# Shaping a minibinder against ribosomal RNA small subunit methyltransferase D

The surface covered on ribosomal RNA small subunit methyltransferase D ran from a helical stretch, across neighboring loops, to several strands. The binder was a helical protein of 69 residues. All structures and binding outcomes here were computed, and none was measured.

Target sequence: MKNQLRIIGGEWKRRQLAFASIEGLRPTPDRVRETLFNWLMWDVQNSKVLDLCAGSGALAFEALTRGAAQVVMIEPNRTQAEFLQQNLELLRVTKAQAQLKVSTAQQALNSLKGQFDLVFLDPPYSLDLWEELSHLSDPLIAENALIYVEADRDLNTLKLPNNWQKIKDTKAGTVRAGLYRKTTA

Starting binder: MSEDERIKQGVVAALREFVARNPGATEKDIRAEVSRLNRELRREGVPDDVRNDIMTEAYLRFMAELGLQ

Folding the sequences together gives this model.
Amino acid sequence: MKNQLRIIGGEWKRRQLAFASIEGLRPTPDRVRETLFNWLMWDVQNSKVLDLCAGSGALAFEALTRGAAQVVMIEPNRTQAEFLQQNLELLRVTKAQAQLKVSTAQQALNSLKGQFDLVFLDPPYSLDLWEELSHLSDPLIAENALIYVEADRDLNTLKLPNNWQKIKDTKAGTVRAGLYRKTTA
Amino acid sequence: MSEDERIKQGVVAALREFVARNPGATEKDIRAEVSRLNRELRREGVPDDVRNDIMTEAYLRFMAELGLQ
């Protein structure tokens, strides 16, 4: 039996998309995802989005349905990437609107160029990738960009770059989630 | 008048000018312009904890104004 995620808003509101059942994969709770996109009400339209650990695609597809100009999704698991690709095709998302990188985030970040103005950092909790991926991705993140961080622990312990200022946070069960802004200082 | 209200009035005025310059603008075009103005306010340092509410209220005020015409 396949797992399904529900698109909350935008053009594809209430659409359900399949994703792979993978050990350790937990979609962002619906409540947290709803809260995030309320915070981002006016920040998603025409944004260039980087989803460092796409997983089920819950965050990336929500950004797309709400009018993101471009989304780069990174997902190393080939089975999950197949579901992501099938969902992009089902929704008729063009290659100009979304790019799927089937690789680790560390590998994909070496080849990516440009400046992203909205970033999702939601890595598998057990891999403890927050410090590494935040610092590796920071040079690709535009000034005043917004960064979503999700973890199973206090966000202050994640050793994120000093120029990421936390502006909002929320929690649901063991999930801790925050929205940061990249500052110039 | 509060600083928040002054900013809302400025956003509504900018949307009026946008529609005047773009008479065929759709609701989608107006939302895209609100998003552009939101980025400008973010860059200018309007506090993140109130900016979304300011922009939402200005958008709703402008759309109501437009519906009365």

Initially, the binder's second helix (R31, V34, S35, N38, R39, R42) and third helix (D48, R51, N52, M55, T56, Y59) faced the target. Each step made replacements in the baseline, the best design so far, and was compared with it.

## S35K

Much weaker binding was computed for S35K. The small serine in the second helix had rested against target Q45. Lysine may have been too long or too charged for that spot, but the variant could not be placed reliably on the target. Serine stayed.

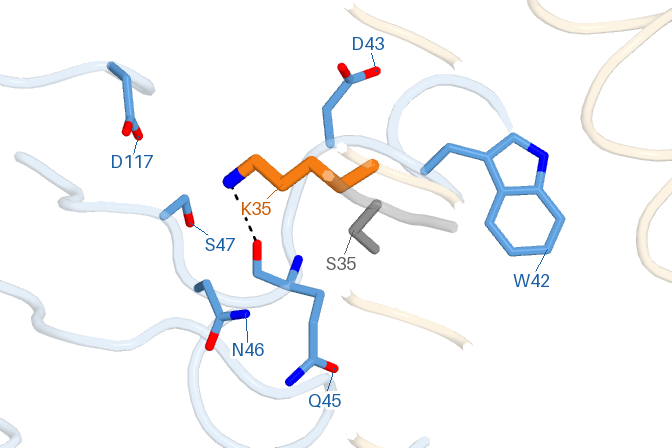
S35K near target W42, Q45 and N46, with the old side chain gray, the new one orange and target residues blue. In every panel, a dashed line is a polar contact in that particular model; only those that persist from model to model count as bonds in the text.

## D4N and R31F

Carrying D4N and R31F, the binder was predicted to attach far more firmly. Position 4, in the first helix, had no lasting target contact before or after. In the second helix, R31 had lain against target W42, whereas phenylalanine reached both W42 and M41. An aromatic ring suits such nonpolar neighbors, making R31F the likelier contributor, though it was not tested alone. Both replacements entered the baseline.

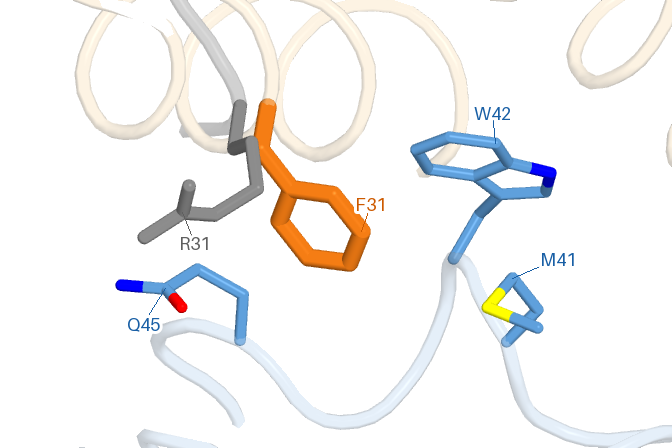
R31F beside target M41 and W42.

## G45H and M55L

The sequence containing G45H and M55L bound much more loosely in the prediction. Binder G45, in the loop between the interface helices, had grazed target N144; histidine made no stable contact. Leucine at 55 met target W42 as methionine had. The contacts did not explain the loss, and neither replacement was kept.

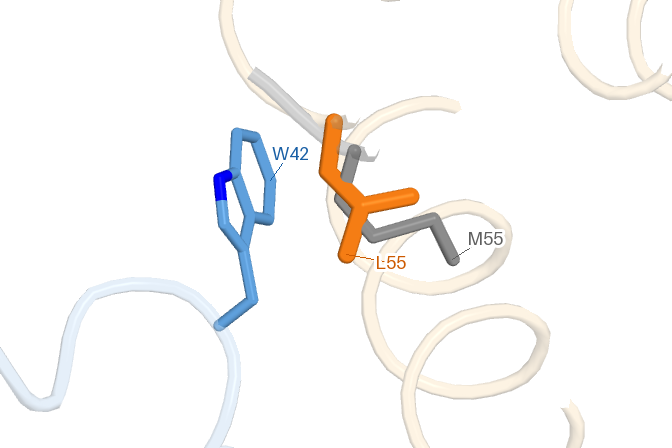
M55L beside target W42.

## Y59F

The calculation gave tighter binding for Y59F. Both rings lay against target W42 from the third helix. Phenylalanine lacks tyrosine's hydroxyl, so it may have preserved the packing while sparing a polar group the cost of leaving water. F59 joined the baseline.

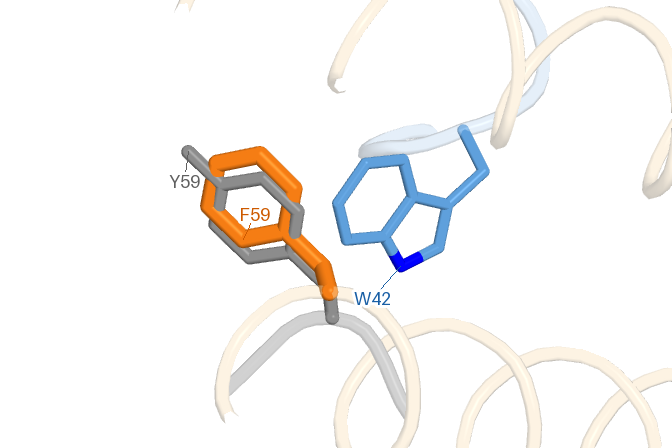
Y59F beside target W42.

## G45Q

With G45Q, the binder was expected to hold far less firmly. Glutamine only brushed target N144, R181 and T184, while binder R42 lost its packing against N144 and binder R43 lost a backbone hydrogen bond to it. Glycine permits backbone angles that other residues resist, and the loop may have needed them. Glycine was retained.

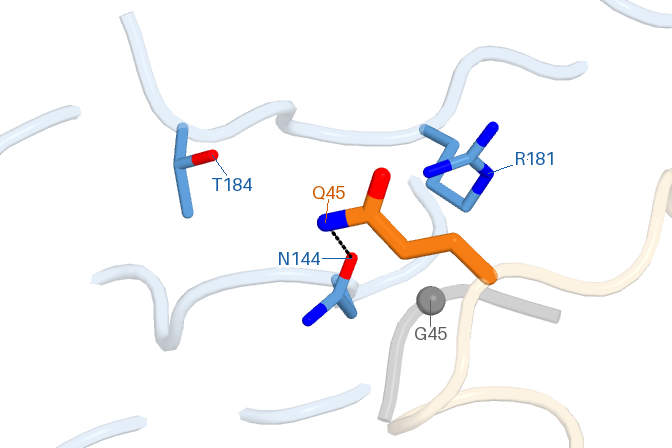
G45Q with target N144, R181 and T184.

## R42M and E44A

The sequence with R42M and E44A was predicted to bind much more loosely, with no dependable placement. Binder R42 had formed a salt bridge with target D43, hydrogen-bonded to the N144 backbone and leaned on N144 and L146. Binder E44 had only skimmed N144. Methionine cannot supply arginine's polar interactions, a plausible cause that the pair could not isolate. Both were discarded.

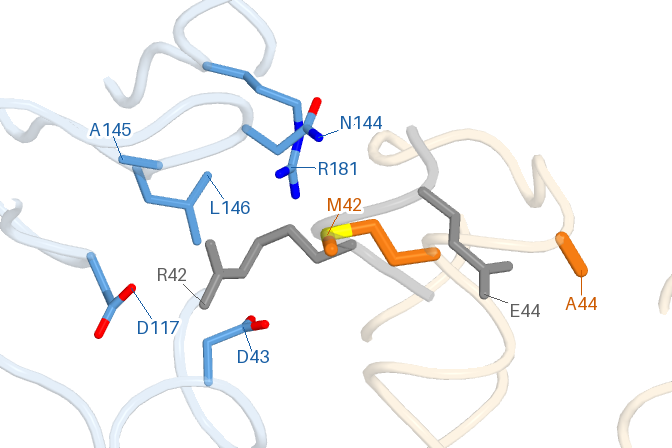
R42M and E44A near target D43, N144 and L146.

## N38D and M55I

Far weaker binding was computed for N38D with M55I, and the docking was uncertain. Binder N38 had lain against target W42 and hydrogen-bonded to its backbone and to D43. Aspartate would put a negative charge beside that acidic residue, while branched isoleucine might fit W42 less well than flexible M55 had. The baseline stood.

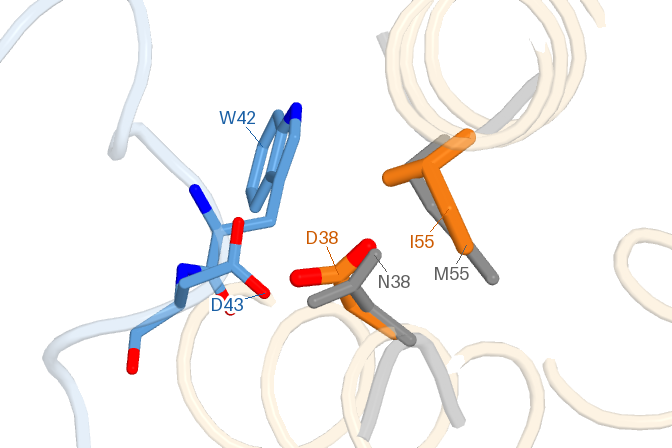
N38D and M55I, laid onto the earlier design's pose, beside target W42 and D43.

## D48F and T56F

Carrying D48F and T56F, both in the third helix, the binder was predicted to attach more firmly. D48 had touched target I167 and formed a salt bridge with R181. Phenylalanine instead nestled among target W39, L146, I167, K168 and L179, a largely nonpolar pocket suited to a ring. At 56, a hydrogen bond to target W42 gave way to packing against M41 and W42.

Binder R42 also moved its salt bridge from target D43 to D117, left L146 and gained a backbone hydrogen bond to N144. Both replacements were carried forward, although this step could not divide the credit.

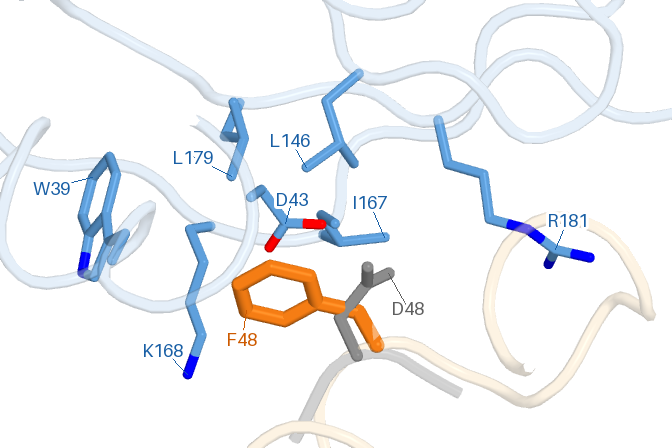
D48F among target W39, L146, I167, K168 and L179.

## F59V

The sequence containing F59V bound far more loosely in the model. Valine still touched target W42, but binder F31 lost target M41 and binder F56 lost W42. The large ring at 59, whether tyrosine or phenylalanine, had probably supported the surrounding packing. F59 remained.

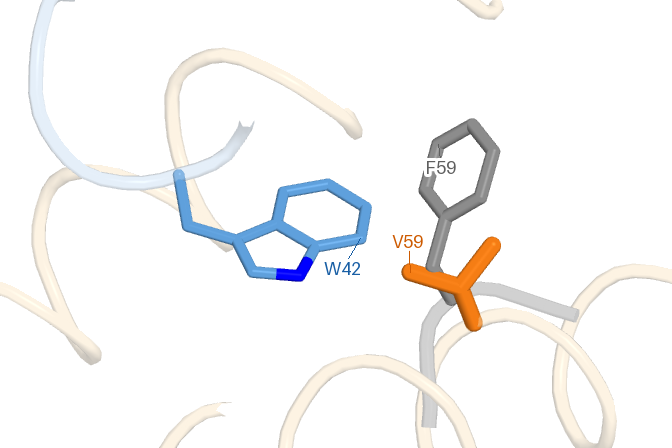
F59V beside target W42.

## F48V and N52E

Computed binding was much weaker for F48V with N52E. Of the target's pocket residues, valine reached only I167. Glutamate at 52 formed a salt bridge with target K168, where asparagine had grazed W39, W42 and D43, and binder R42 returned to target D43 and L146. The new charge pair apparently could not make up for a poorly filled pocket. Neither replacement survived.

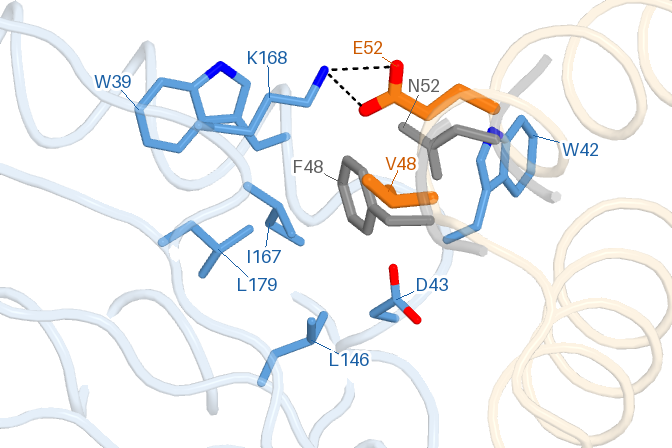
F48V and N52E near target W39, I167 and K168.

## G45A and F48T

With G45A and F48T, the binder was expected to attach far less firmly. Alanine brushed target R181 but no longer N144, and threonine retained only W39 in the pocket. Binder N52 gained packing against target W42, but binder F31 lost both M41 and W42. Either a stiffer loop or the smaller side chain at 48 could have shifted the binder. Both were dropped.

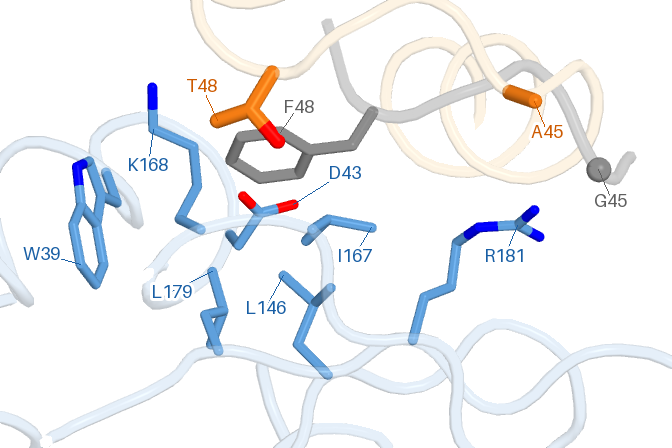
F48T and G45A near target W39, L146 and R181.

## N38I and N52Y

The sequence with N38I and N52Y was predicted to bind much more loosely and had no trustworthy placement. Isoleucine could not reproduce the hydrogen bonds from binder N38 to target W42 and D43. Tyrosine added bulk where N52 had lightly met W39, W42 and D43. Crowding was possible at either site, and both asparagines stayed.

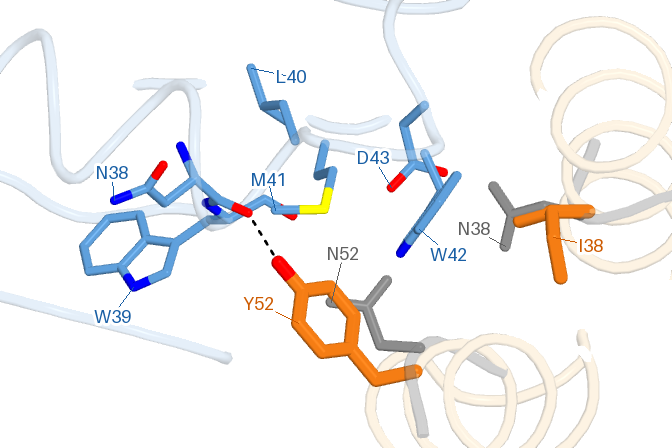
N52Y and N38I near target W39, W42 and D43.

## R39D and R51N

The calculation gave far weaker binding for R39D with R51N, leaving the binder's position unclear. Binder R39 had hydrogen-bonded to the backbone of target Q45, and R51 had formed a salt bridge with target D43. Both replacements shortened the side chain and removed positive charge, probably a poor match near an acidic residue. The arginines were kept.

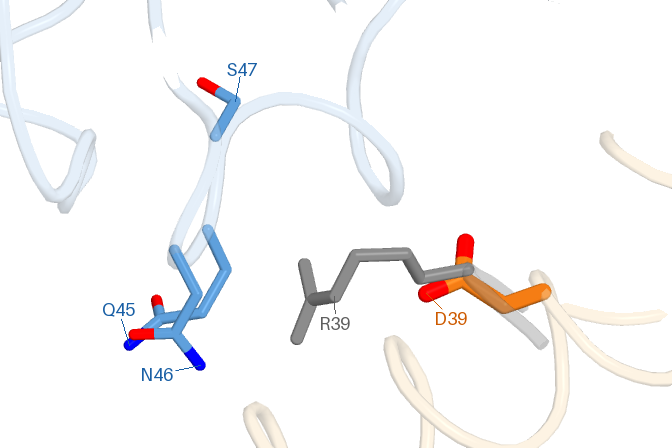
R39D near target Q45 and N46.

## S35P and F48Y

Carrying S35P and F48Y, the binder was predicted to hold much less firmly. Proline added target W42 to serine's contact with Q45, but it tends to distort helices. Tyrosine kept most pocket contacts, exchanging packing against target W39 for a hydrogen bond to its backbone. Binder F31 lost target M41, R42 lost a backbone hydrogen bond to N144, and D49 lost its salt bridge to K168. Either replacement could have been responsible, and neither was adopted.

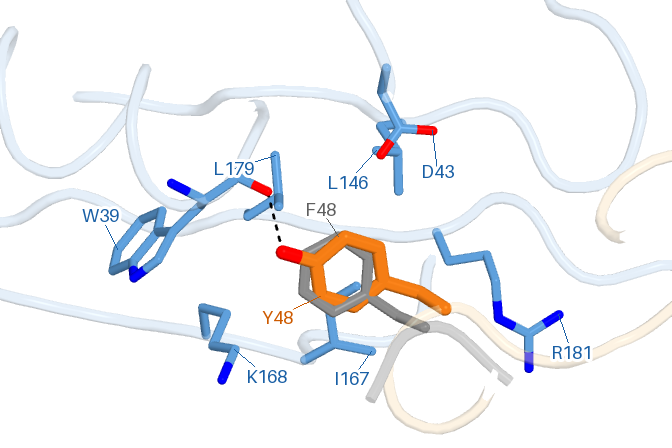
F48Y among target W39, L146, I167 and L179.

## F48D

The sequence containing F48D bound far more loosely in the prediction. Aspartate recovered its salt bridge with target R181 but kept only I167 from the pocket, and binder R42 swung from target D117 back to D43. Because F56 was still present, this reversal isolated position 48: filling the pocket appeared to be worth more than the salt bridge. F48 stayed.

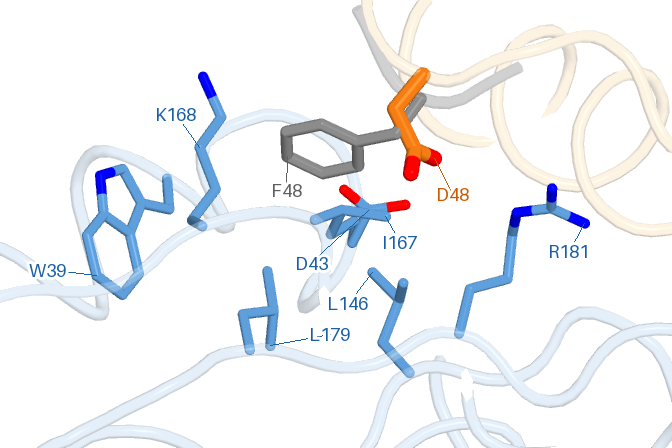
F48D near target W39, I167 and R181.

## G45D and D49E

Much weaker binding was computed for G45D with D49E. Glutamate preserved the salt bridge from binder position 49 to target K168. Aspartate at 45 lost glycine's light contacts with target N144 and R181, and binder R42 lost D117 and a backbone hydrogen bond to N144. This again suggested a sensitive loop, without clearing D49E. The baseline was unchanged.

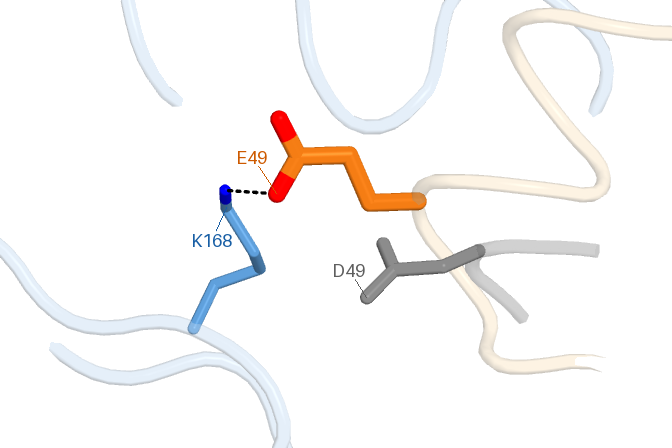
D49E beside target K168.

## N38A and F56T

With N38A and F56T, the binder was expected to attach about as firmly as before. Alanine still touched target W42 but lost asparagine's hydrogen bonds. Threonine traded packing against target M41 and W42 for a hydrogen bond to W42, and binder V46 gained a backbone hydrogen bond to target R181. Neither N38 nor F56 seemed indispensable, though opposing effects might have canceled. The pair was not adopted.

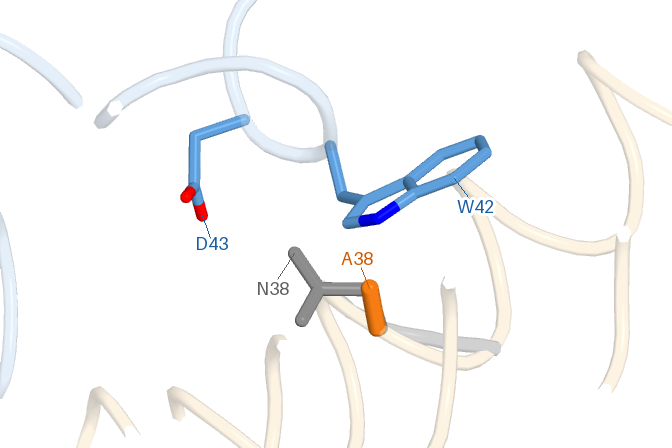
N38A beside target W42 and D43.

## R43A

The sequence containing R43A bound with roughly unchanged tightness in the model. Binder R43, in the second helix, had formed a salt bridge with target D117; alanine merely grazed N144. Binder R39 gained a hydrogen bond to the target N46 backbone, and R42 a salt bridge with D43, which may have compensated. R43 was retained.

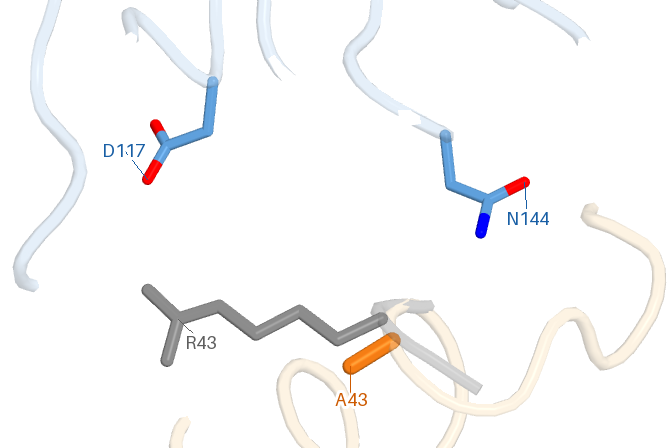
R43A near target D117 and N144.

## What this target wants

The best design carried D4N, R31F, D48F, T56F and Y59F. It was predicted to bind far more tightly than the start, with a confidently modeled interface.

Final binder: MSENERIKQGVVAALREFVARNPGATEKDIFAEVSRLNRELRREGVPFDVRNDIMFEAFLRFMAELGLQ

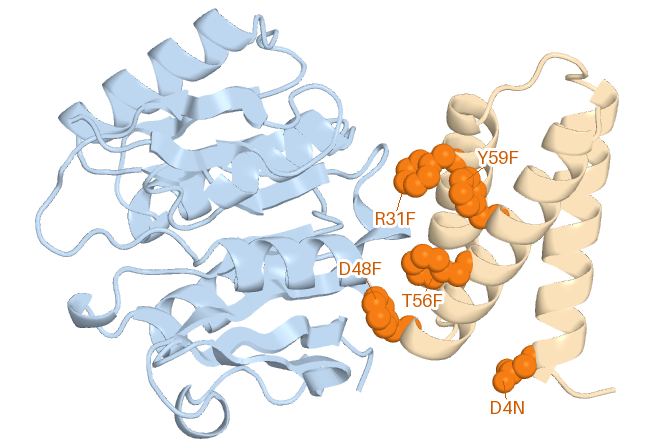
The final complex, with the target pale blue, the binder pale orange and side chains that differ from the start as orange spheres.

The predictions favored nonpolar packing at two sites. Around target M41 and W42 lay binder F31, V34, M55, F56 and F59, with the clearest evidence for phenylalanine at 59 and little need shown for it at 56. The target pocket of W39, L146, I167, K168 and L179 favored phenylalanine at binder position 48.

Around these sites, the favored design kept binder R39 for the target Q45 backbone, R42 for D117 and N144, R51 for D43, and D49 for K168, though none was tested alone. Binder R43 appeared dispensable, and position 38 accepted asparagine or, alongside T56, alanine.

The predictions argued against lysine in place of the small S35, valine at 59, aspartate at 48 and glutamine in place of the loop's G45. Paired replacements also cautioned against other side chains at 45 and 48, proline at 35, aspartate or isoleucine at 38, and branched substitutes for M55.